# Swapping nanobody side chains against an ADP-ribosylglycohydrolase family protein

The target, an ADP-ribosylglycohydrolase family protein from Neisseriaceae: MNIPQTQNEDYGFFGTVALHHDEPQELWNAAVLGIAAATGESLEDAALFLDTRHGRHFADDVVGGLLNGLDGRAAVAAAVDRWLDWSFGKELARETGLPAGTPYLHGLVVVVAACH

The starting binder, a nanobody: QVQLVESGGGSVQAGGSLRLSCAASGTTSSIYQFGWFRQAPGKEREGVAALKVRNGTTYYADSVKGRFTVSLDNAKNTVYLQMNSLKPEDTALYYCAAAAVRLGGKRFFEPTIYWGQGTQVTVSA

This is the structural model for those sequences.
Amino acid sequence: MNIPQTQNEDYGFFGTVALHHDEPQELWNAAVLGIAAATGESLEDAALFLDTRHGRHFADDVVGGLLNGLDGRAAVAAAVDRWLDWSFGKELARETGLPAGTPYLHGLVVVVAACH
Amino acid sequence: QVQLVESGGGSVQAGGSLRLSCAASGTTSSIYQFGWFRQAPGKEREGVAALKVRNGTTYYADSVKGRFTVSLDNAKNTVYLQMNSLKPEDTALYYCAAAAVRLGGKRFFEPTIYWGQGTQVTVSA
Repeated sequence: MNIPQTQNEDYGFFGTVALHHDEPQELWNAAVLGIAAATGESLEDAALFLDTRHGRHFADDVVGGLLNGLDGRAAVAAAVDRWLDWSFGKELARETGLPAGTPYLHGLVVVVAACH
Repeated sequence: QVQLVESGGGSVQAGGSLRLSCAASGTTSSIYQFGWFRQAPGKEREGVAALKVRNGTTYYADSVKGRFTVSLDNAKNTVYLQMNSLKPEDTALYYCAAAAVRLGGKRFFEPTIYWGQGTQVTVSA
């Protein structure tokens, strides 16, 4: 399997994790695979996402996981799950009118009010 | 587009069991999570249980933990809710939901939630 490479090592996901981890290629590979699997998109599309400013924000969550003691693969997996859960919770709140801070289910419940 | 069809609702006495089914059809390959919600008269809709497709992780509301079990048959694209030790307060209209997330213009996550029509569960004292 050929994992698409970053188009800009100084920007987006790659540039951000390179400041905080000595194996940024490992994190890039895990992120491309993780996002493609989570979204059903191609590896190329996941890599393009990671090269944007949104990829930089995704990398910030990965770095947060590393600072909390997760290894690189676990930090990437946790960031994917957080982004899926946050995106879904935000859409769920929009569609249903459920109040913020109703923590019934990860990924199906609006994030607690202080997060915005 | 994804379509969800629930079945298995009905009336049961307290302490009884029911199994709900939710069959998914259409473009189901993008579904990352299934969930069960319920809404009782005069109350807001609440989450009951959820299952992540990628790794099988399950989540439960505190009020049903230990009594309800969510599961998925990938071959049939059907999610189940096994409800044991039912109580009158479990009486509600139960909804199946499916969450899909895509890359919007290759720049950000774009969620979509699909809902079923609901199936009634009534638990008598």

Residues are numbered sequentially along each chain, without an antibody scheme. The site was mostly helical, with hydrophobic target residues such as F49, W83, L84, F88 and L92 alongside the acidic E41, D45, D85 and E95. The nanobody met it with all three CDR loops and part of its framework.

All structures, and all judgments of stronger or weaker binding, were computed rather than measured. Each candidate was built on and compared with the parent sequence, the best design up to that point.

## 1. Q33V + A99V

The computed verdict on Q33V + A99V was beneficial. In CDR1, valine kept the contact of Q33 with target F88 but gave up target G107 and a hydrogen bond to the H106 backbone. In CDR3, V99 met F88 as alanine had. The valines may have suited that aromatic ring, although the pose also shifted. Both swaps were carried forward.

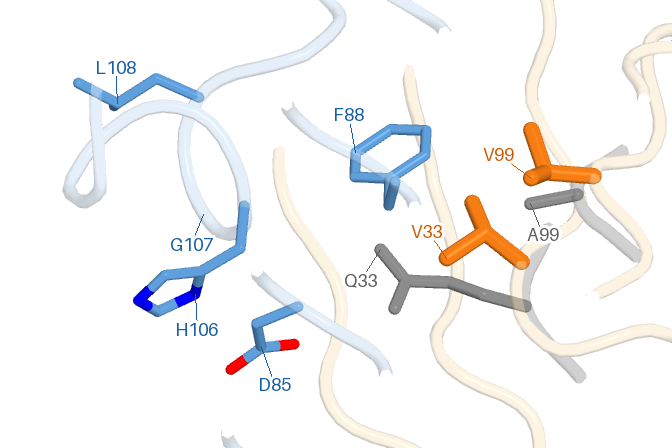
Q33V + A99V near target F88, H106 and G107, with old side chains gray, new ones orange and target residues blue. Here and below, any dashes link polar atoms that lie close in one sampled model; some don't hold up in repeat predictions, and the text doesn't count them.

## 2. R102P + L103K

Predicted affinity for R102P + L103K went down sharply. In the parent's CDR3, R102 formed a salt bridge with target E41, and L103 nestled among target I35, T39, E41, D45 and F49. The candidate had no reliable pose, but proline cannot form that bridge, and lysine may have been too polar for the leucine's niche.

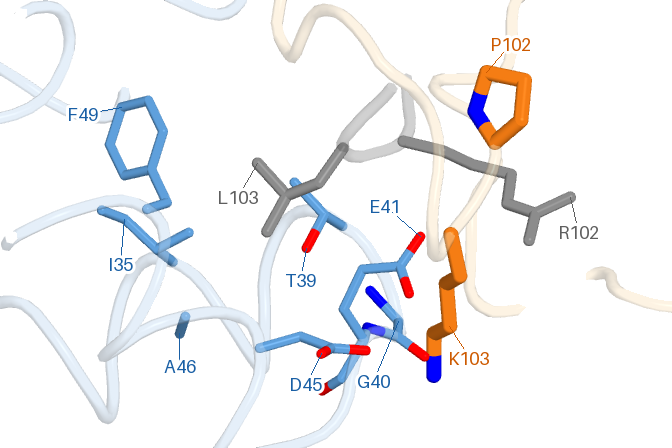
R102P + L103K laid onto the parent's pose, near target E41, D45 and F49.

## 3. Y32L + L103W + K106Y

Following Y32L + L103W + K106Y, modelled affinity decreased greatly. Y32 in CDR1 had touched target L84 and F88 and hydrogen-bonded to D85, while K106 in CDR3 only grazed target H54. The new contacts were uncertain. Leucine lacks the tyrosine's hydroxyl, and tryptophan may have been too bulky to replace L103.

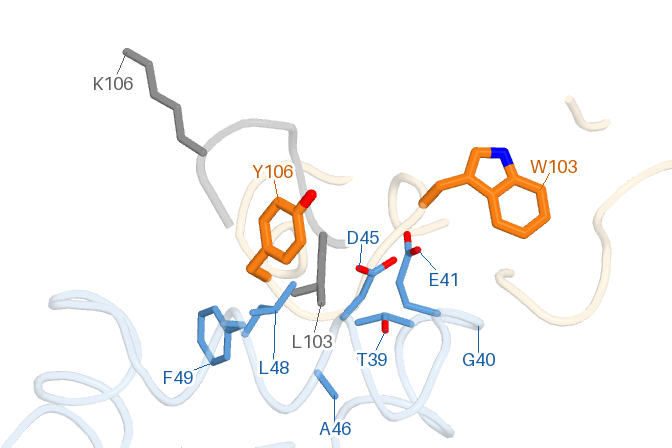
L103W + K106Y laid onto the parent's pose, near target E41, L48 and F49.

## 4. Y32I + F109Q

Y32I + F109Q was likely very detrimental to binding. F109 in CDR3 had rested against target I35, F49, W83 and L84, a hydrophobic cluster that polar glutamine would probably cover poorly. Isoleucine also removed the hydroxyl of Y32. No dependable pose emerged, and the two effects could not be separated.

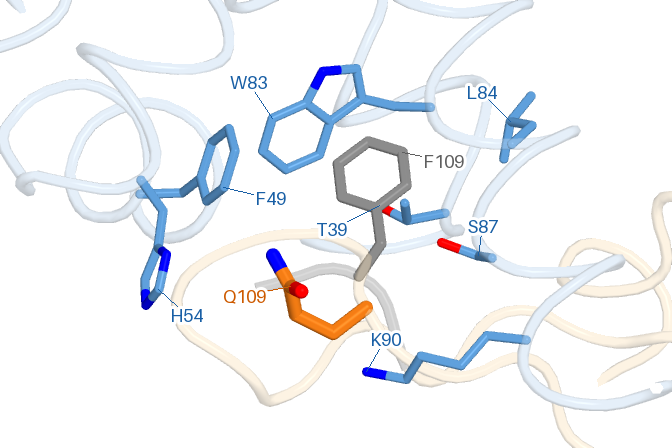
F109Q laid onto the parent's pose, near target F49, W83 and L84.

## 5. S30N + F109D

S30N + F109D was computed to be detrimental. S30 in CDR1 had touched target T39, and neither new residue could be placed with confidence. Aspartate at binder position 109 would bring a charge into the hydrophobic cluster, where shedding its water would probably be costly.

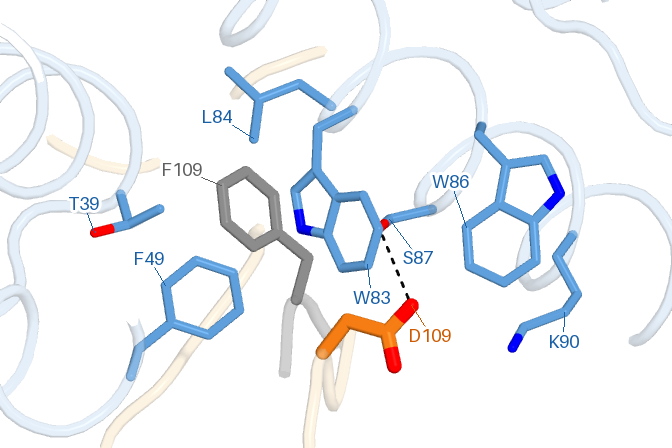
F109D near target F49, W83 and L84.

## 6. Y32R + R102F

Predicted affinity for Y32R + R102F fell steeply, and the binding geometry was unresolved. Arginine at binder position 32 could in principle have paired with target D85, but phenylalanine at 102 could not keep the salt bridge to target E41. Preserving net charge need not preserve a particular ion pair.

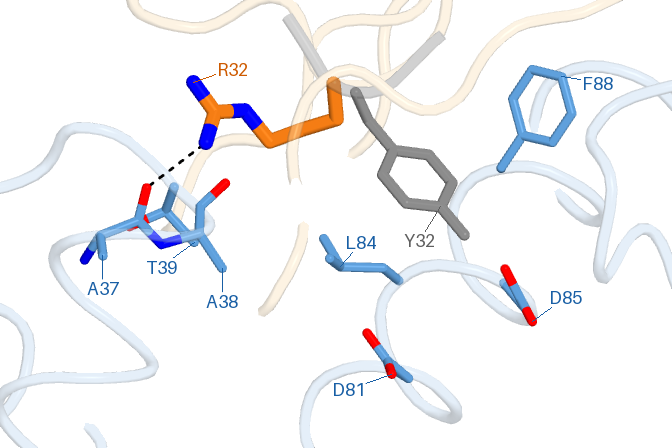
Y32R near target D81, L84 and D85.

## 7. K52Y + L103Y

After K52Y + L103Y, expected affinity dropped far below that of the parent sequence. K52 in CDR2 had formed a salt bridge with target D85, which neutral tyrosine cannot reproduce. The second tyrosine may have crowded the niche beside target F49, though no trustworthy pose showed this.

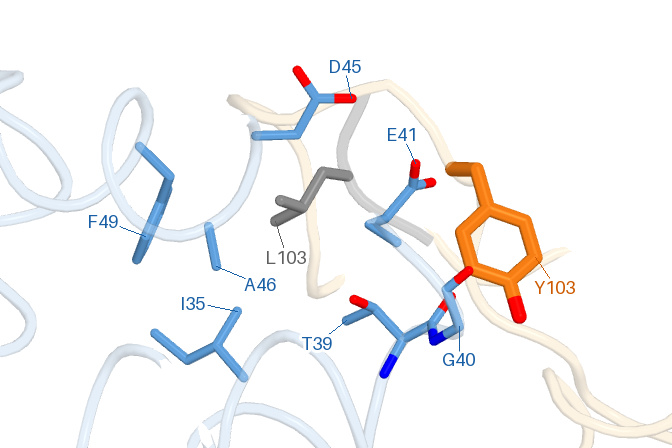
L103Y laid onto the parent's pose, near target E41, D45 and F49.

## 8. R102T + L103F

R102T + L103F was predicted to harm binding severely. Threonine removed the charge facing target E41, while phenylalanine kept binder position 103 hydrophobic but exchanged a branched chain for a larger, flat ring. The pose was uncertain, and either charge or shape could have been responsible.

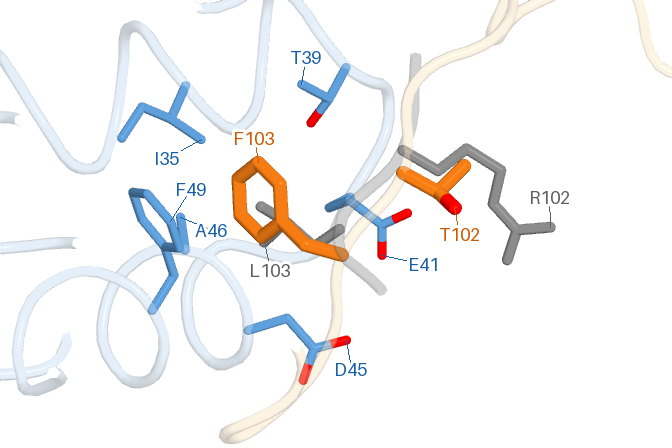
R102T + L103F near target E41, D45 and F49.

## 9. V101L + F109L

The computed verdict on V101L + F109L was strongly detrimental. V101 in CDR3 had lain against target L84 and S87, and F109 against the hydrophobic cluster. Both swaps conserved nonpolar character, yet no convincing pose resulted, suggesting that size and shape mattered here too.

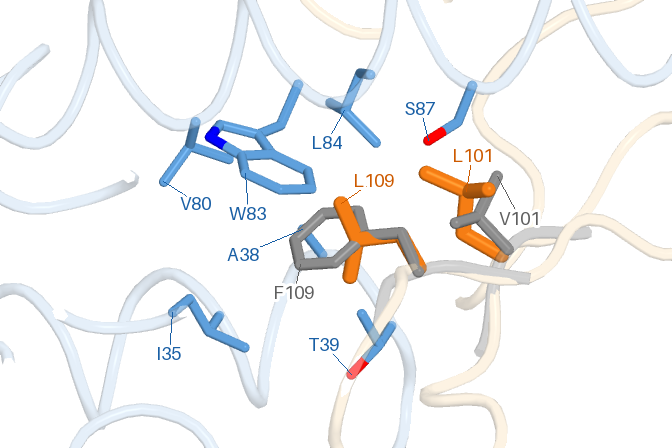
V101L + F109L near target W83, L84 and S87.

## 10. S30R + Y32N + P111A

Predicted affinity for S30R + Y32N + P111A went up sharply. R30 touched target G40, where serine had touched T39. N32 kept target L84 but lost D85 and F88, and A111 in CDR3 kept target S87 but lost E91. The pose shifted, bringing binder F37, I113 and W115 against target L92.

That added hydrophobic contact may explain the gain, although no single swap could be credited. The Y32 hydrogen bond was evidently dispensable in this combination. All three swaps entered the parent sequence.

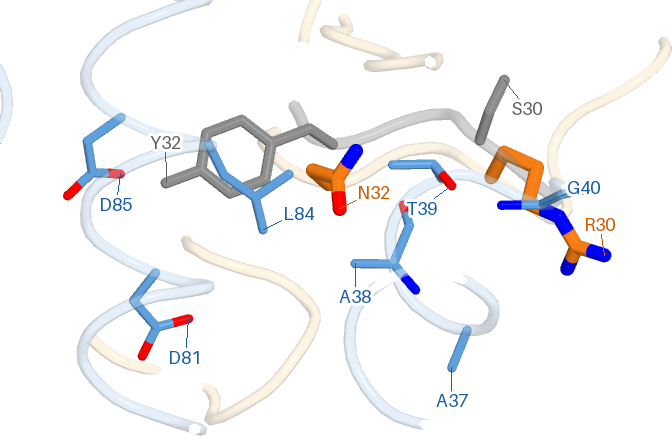
S30R + Y32N near target T39, G40, L84 and D85.

## 11. Y59F + R102G + F109V

Following Y59F + R102G + F109V, modelled affinity decreased greatly from that of the new parent sequence. Y59 in CDR2 had leaned on target G107 and L108, and phenylalanine retained its ring. With no reliable pose, the likelier causes were the lost charge opposite target E41 and a valine too small for the hydrophobic cluster.

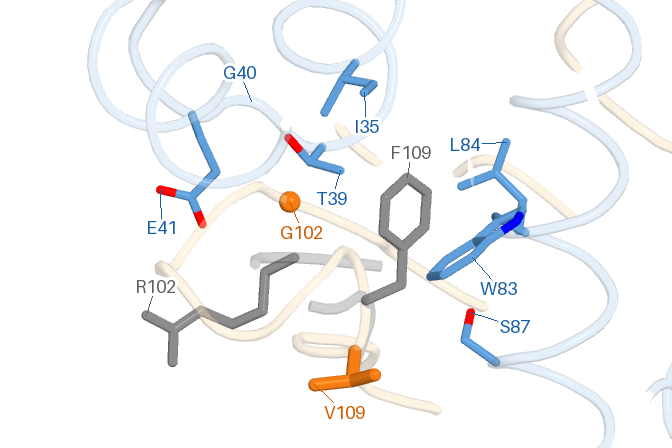
R102G + F109V laid onto the parent's pose, near target E41, W83 and L84.

## 12. A50Q + Y59S + L103R

A50Q + Y59S + L103R was expected to be very detrimental. In CDR2, Q50 reached target F88 and L108, where alanine had only brushed L105 and L108, but S59 kept just a faint contact with L108. R103 gained a salt bridge to target D45 while losing I35, T39, F49 and the backbone hydrogen bond to E41.

The pose shifted, and binder R102 lost its own salt bridge. The new ion pair apparently did not repay these losses.

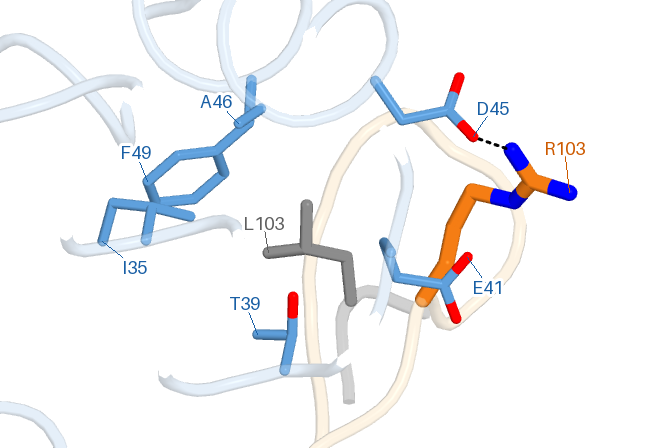
L103R near target E41, D45 and F49.

## 13. V33M + R107L

V33M + R107L was computed to be beneficial. M33 stayed on target F88, L107 in CDR3 stayed on target L48 and F49, and binder A50 settled against target L108. Because the swapped residues kept their partners, the contacts explained little, though leucine plausibly suited two hydrophobic neighbours better than arginine had. Both swaps were carried forward.

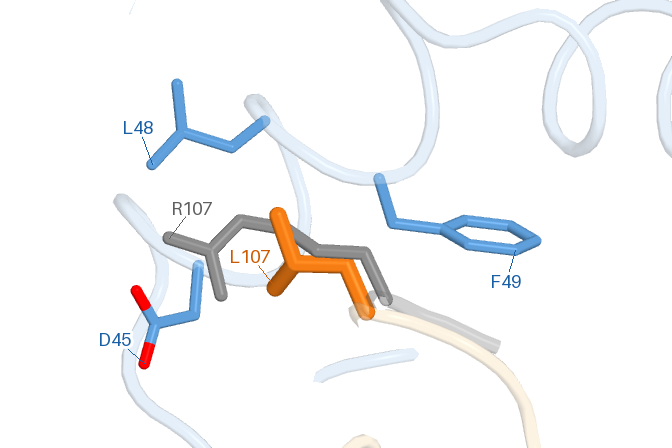
R107L near target D45, L48 and F49.

## 14. R30S + M33Q + V101L

Predicted affinity for R30S + M33Q + V101L went down steeply. In the parent sequence, R30 now made a salt bridge to target E41 and a hydrogen bond to the G40 backbone, while M33 and V101 met target F88 and L84, respectively. The candidate could not be placed reliably. Losing the arginine, restoring a polar residue beside F88 or enlarging V101 could each have contributed.

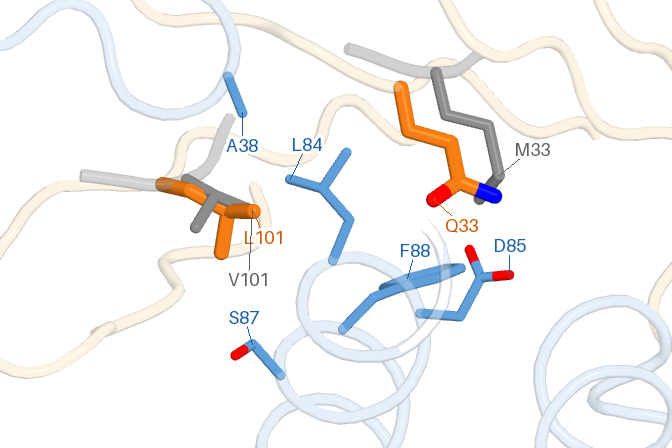
M33Q + V101L near target L84, S87 and F88.

## 15. R30H + R102H + L103Y

After R30H + R102H + L103Y, computed affinity fell far below the parent's. Both arginines had paired with target E41, and histidine, shorter and mostly neutral, was probably a poor substitute. Tyrosine again added bulk at binder position 103. The resulting contacts were undetermined.

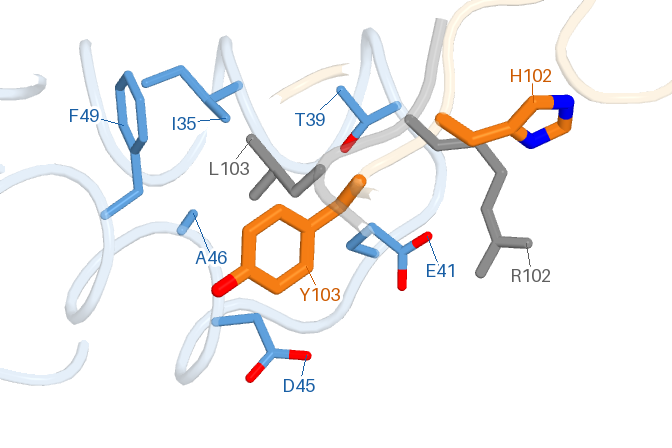
R102H + L103Y near target E41, D45 and F49.

## 16. R102G + L107G + A111P

R102G + L107G + A111P was predicted to weaken binding greatly. G102 lost the salt bridge to target E41, and G107 only skimmed target F49 and H54. P111 still met target S87, but binder I113 lost target F88 and L92, and binder W115 also left L92. A new backbone hydrogen bond from binder F109 to S87 apparently could not compensate, and the glycines may also have loosened CDR3.

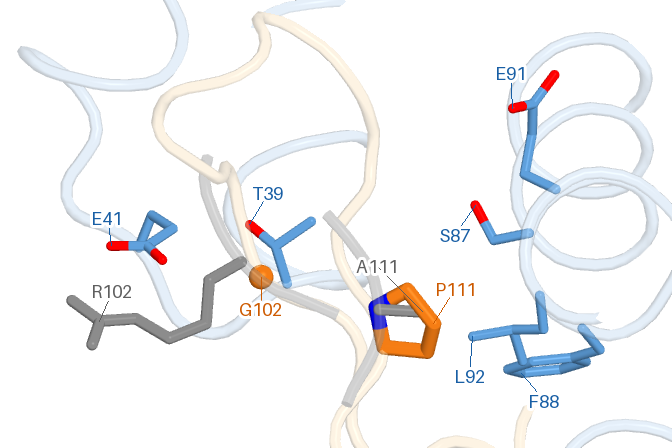
R102G + A111P near target E41, S87 and L92.

## 17. A50V + I113P

The computed verdict on A50V + I113P was strongly detrimental. A50 had touched target L108, whereas V50 found no stable partner. I113 in CDR3 had spanned target F88, E91, L92 and E95, but proline merely grazed E95. The pose shifted, and binder F37 and Y59 lost target L92 and L108, respectively. Uncovering this hydrophobic surface probably outweighed the contacts gained elsewhere.

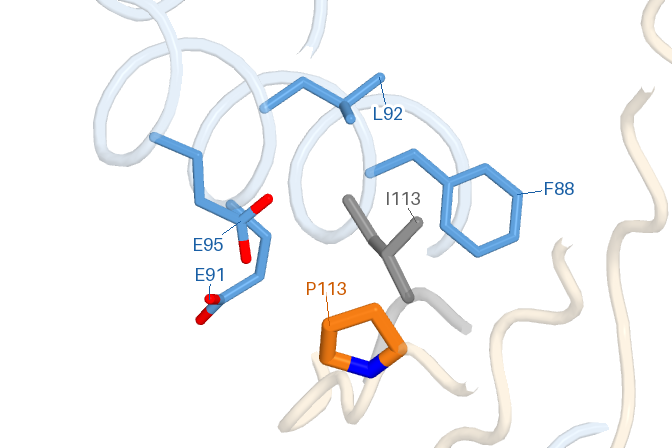
I113P near target F88, E91, L92 and E95.

## 18. A50S + L103Y + G104E

Predicted affinity for A50S + L103Y + G104E dropped sharply, and no credible pose was found. Serine added polarity where A50 had met target L108, and tyrosine replaced the leucine beside target F49. G104 in CDR3 had no lasting contact, but glutamate there may have restricted the loop or been repelled by target E41 and D45.

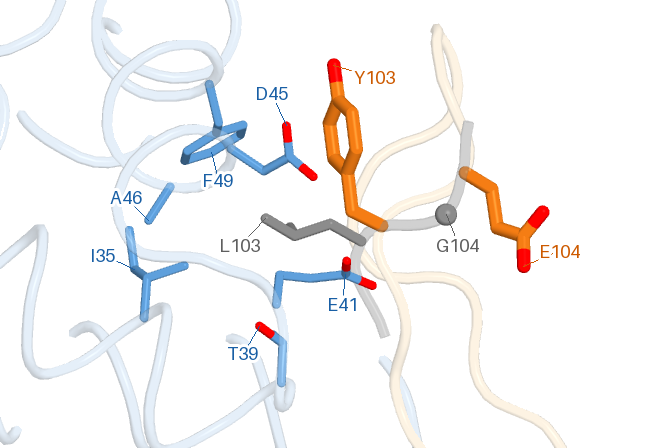
L103Y + G104E near target E41, D45 and F49.

## The final design and what the target wants

Candidate 13 was the best overall, with predicted binding far better than at the start. It carried S30R + Y32N + Q33M + A99V + R107L + P111A.

Its sequence: QVQLVESGGGSVQAGGSLRLSCAASGTTSRINMFGWFRQAPGKEREGVAALKVRNGTTYYADSVKGRFTVSLDNAKNTVYLQMNSLKPEDTALYYCAAVAVRLGGKLFFEATIYWGQGTQVTVSA

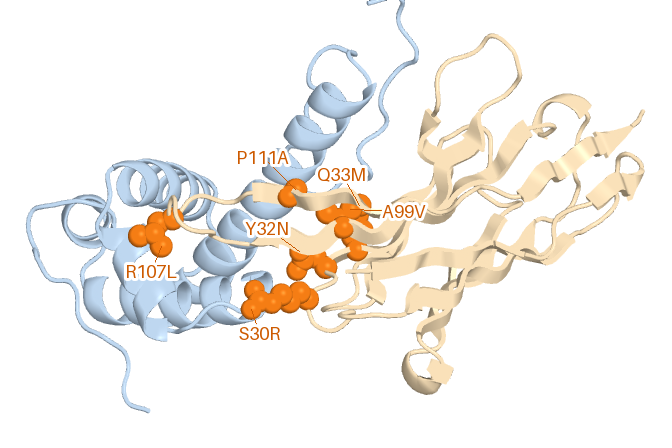
The final complex, with the target pale blue, the binder pale orange and side chains that differ from the start as orange spheres.

The predictions favored a closely fitted hydrophobic CDR3: L103 and L107 by target F49, aromatic F109 against target I35, F49, W83 and L84, and compact V101 on L84. They also favored nonpolar cover for target F88 and L92, supplied by binder M33, V99 and I113 and framework F37 and W115. Small A50 and aromatic Y59 covered target L108, while the smaller N32 and A111 accompanied the largest gain.

Around these contacts, the predictions favored positive side chains facing acids, with binder R30 and R102 at target E41 and binder K52 at target D85.

They disfavored aromatic or charged replacements for L103, smaller or polar replacements for F109, loss of R102, and proline at binder position 113. Every candidate combined swaps, so these preferences remain inferences, best supported where the same position was changed repeatedly.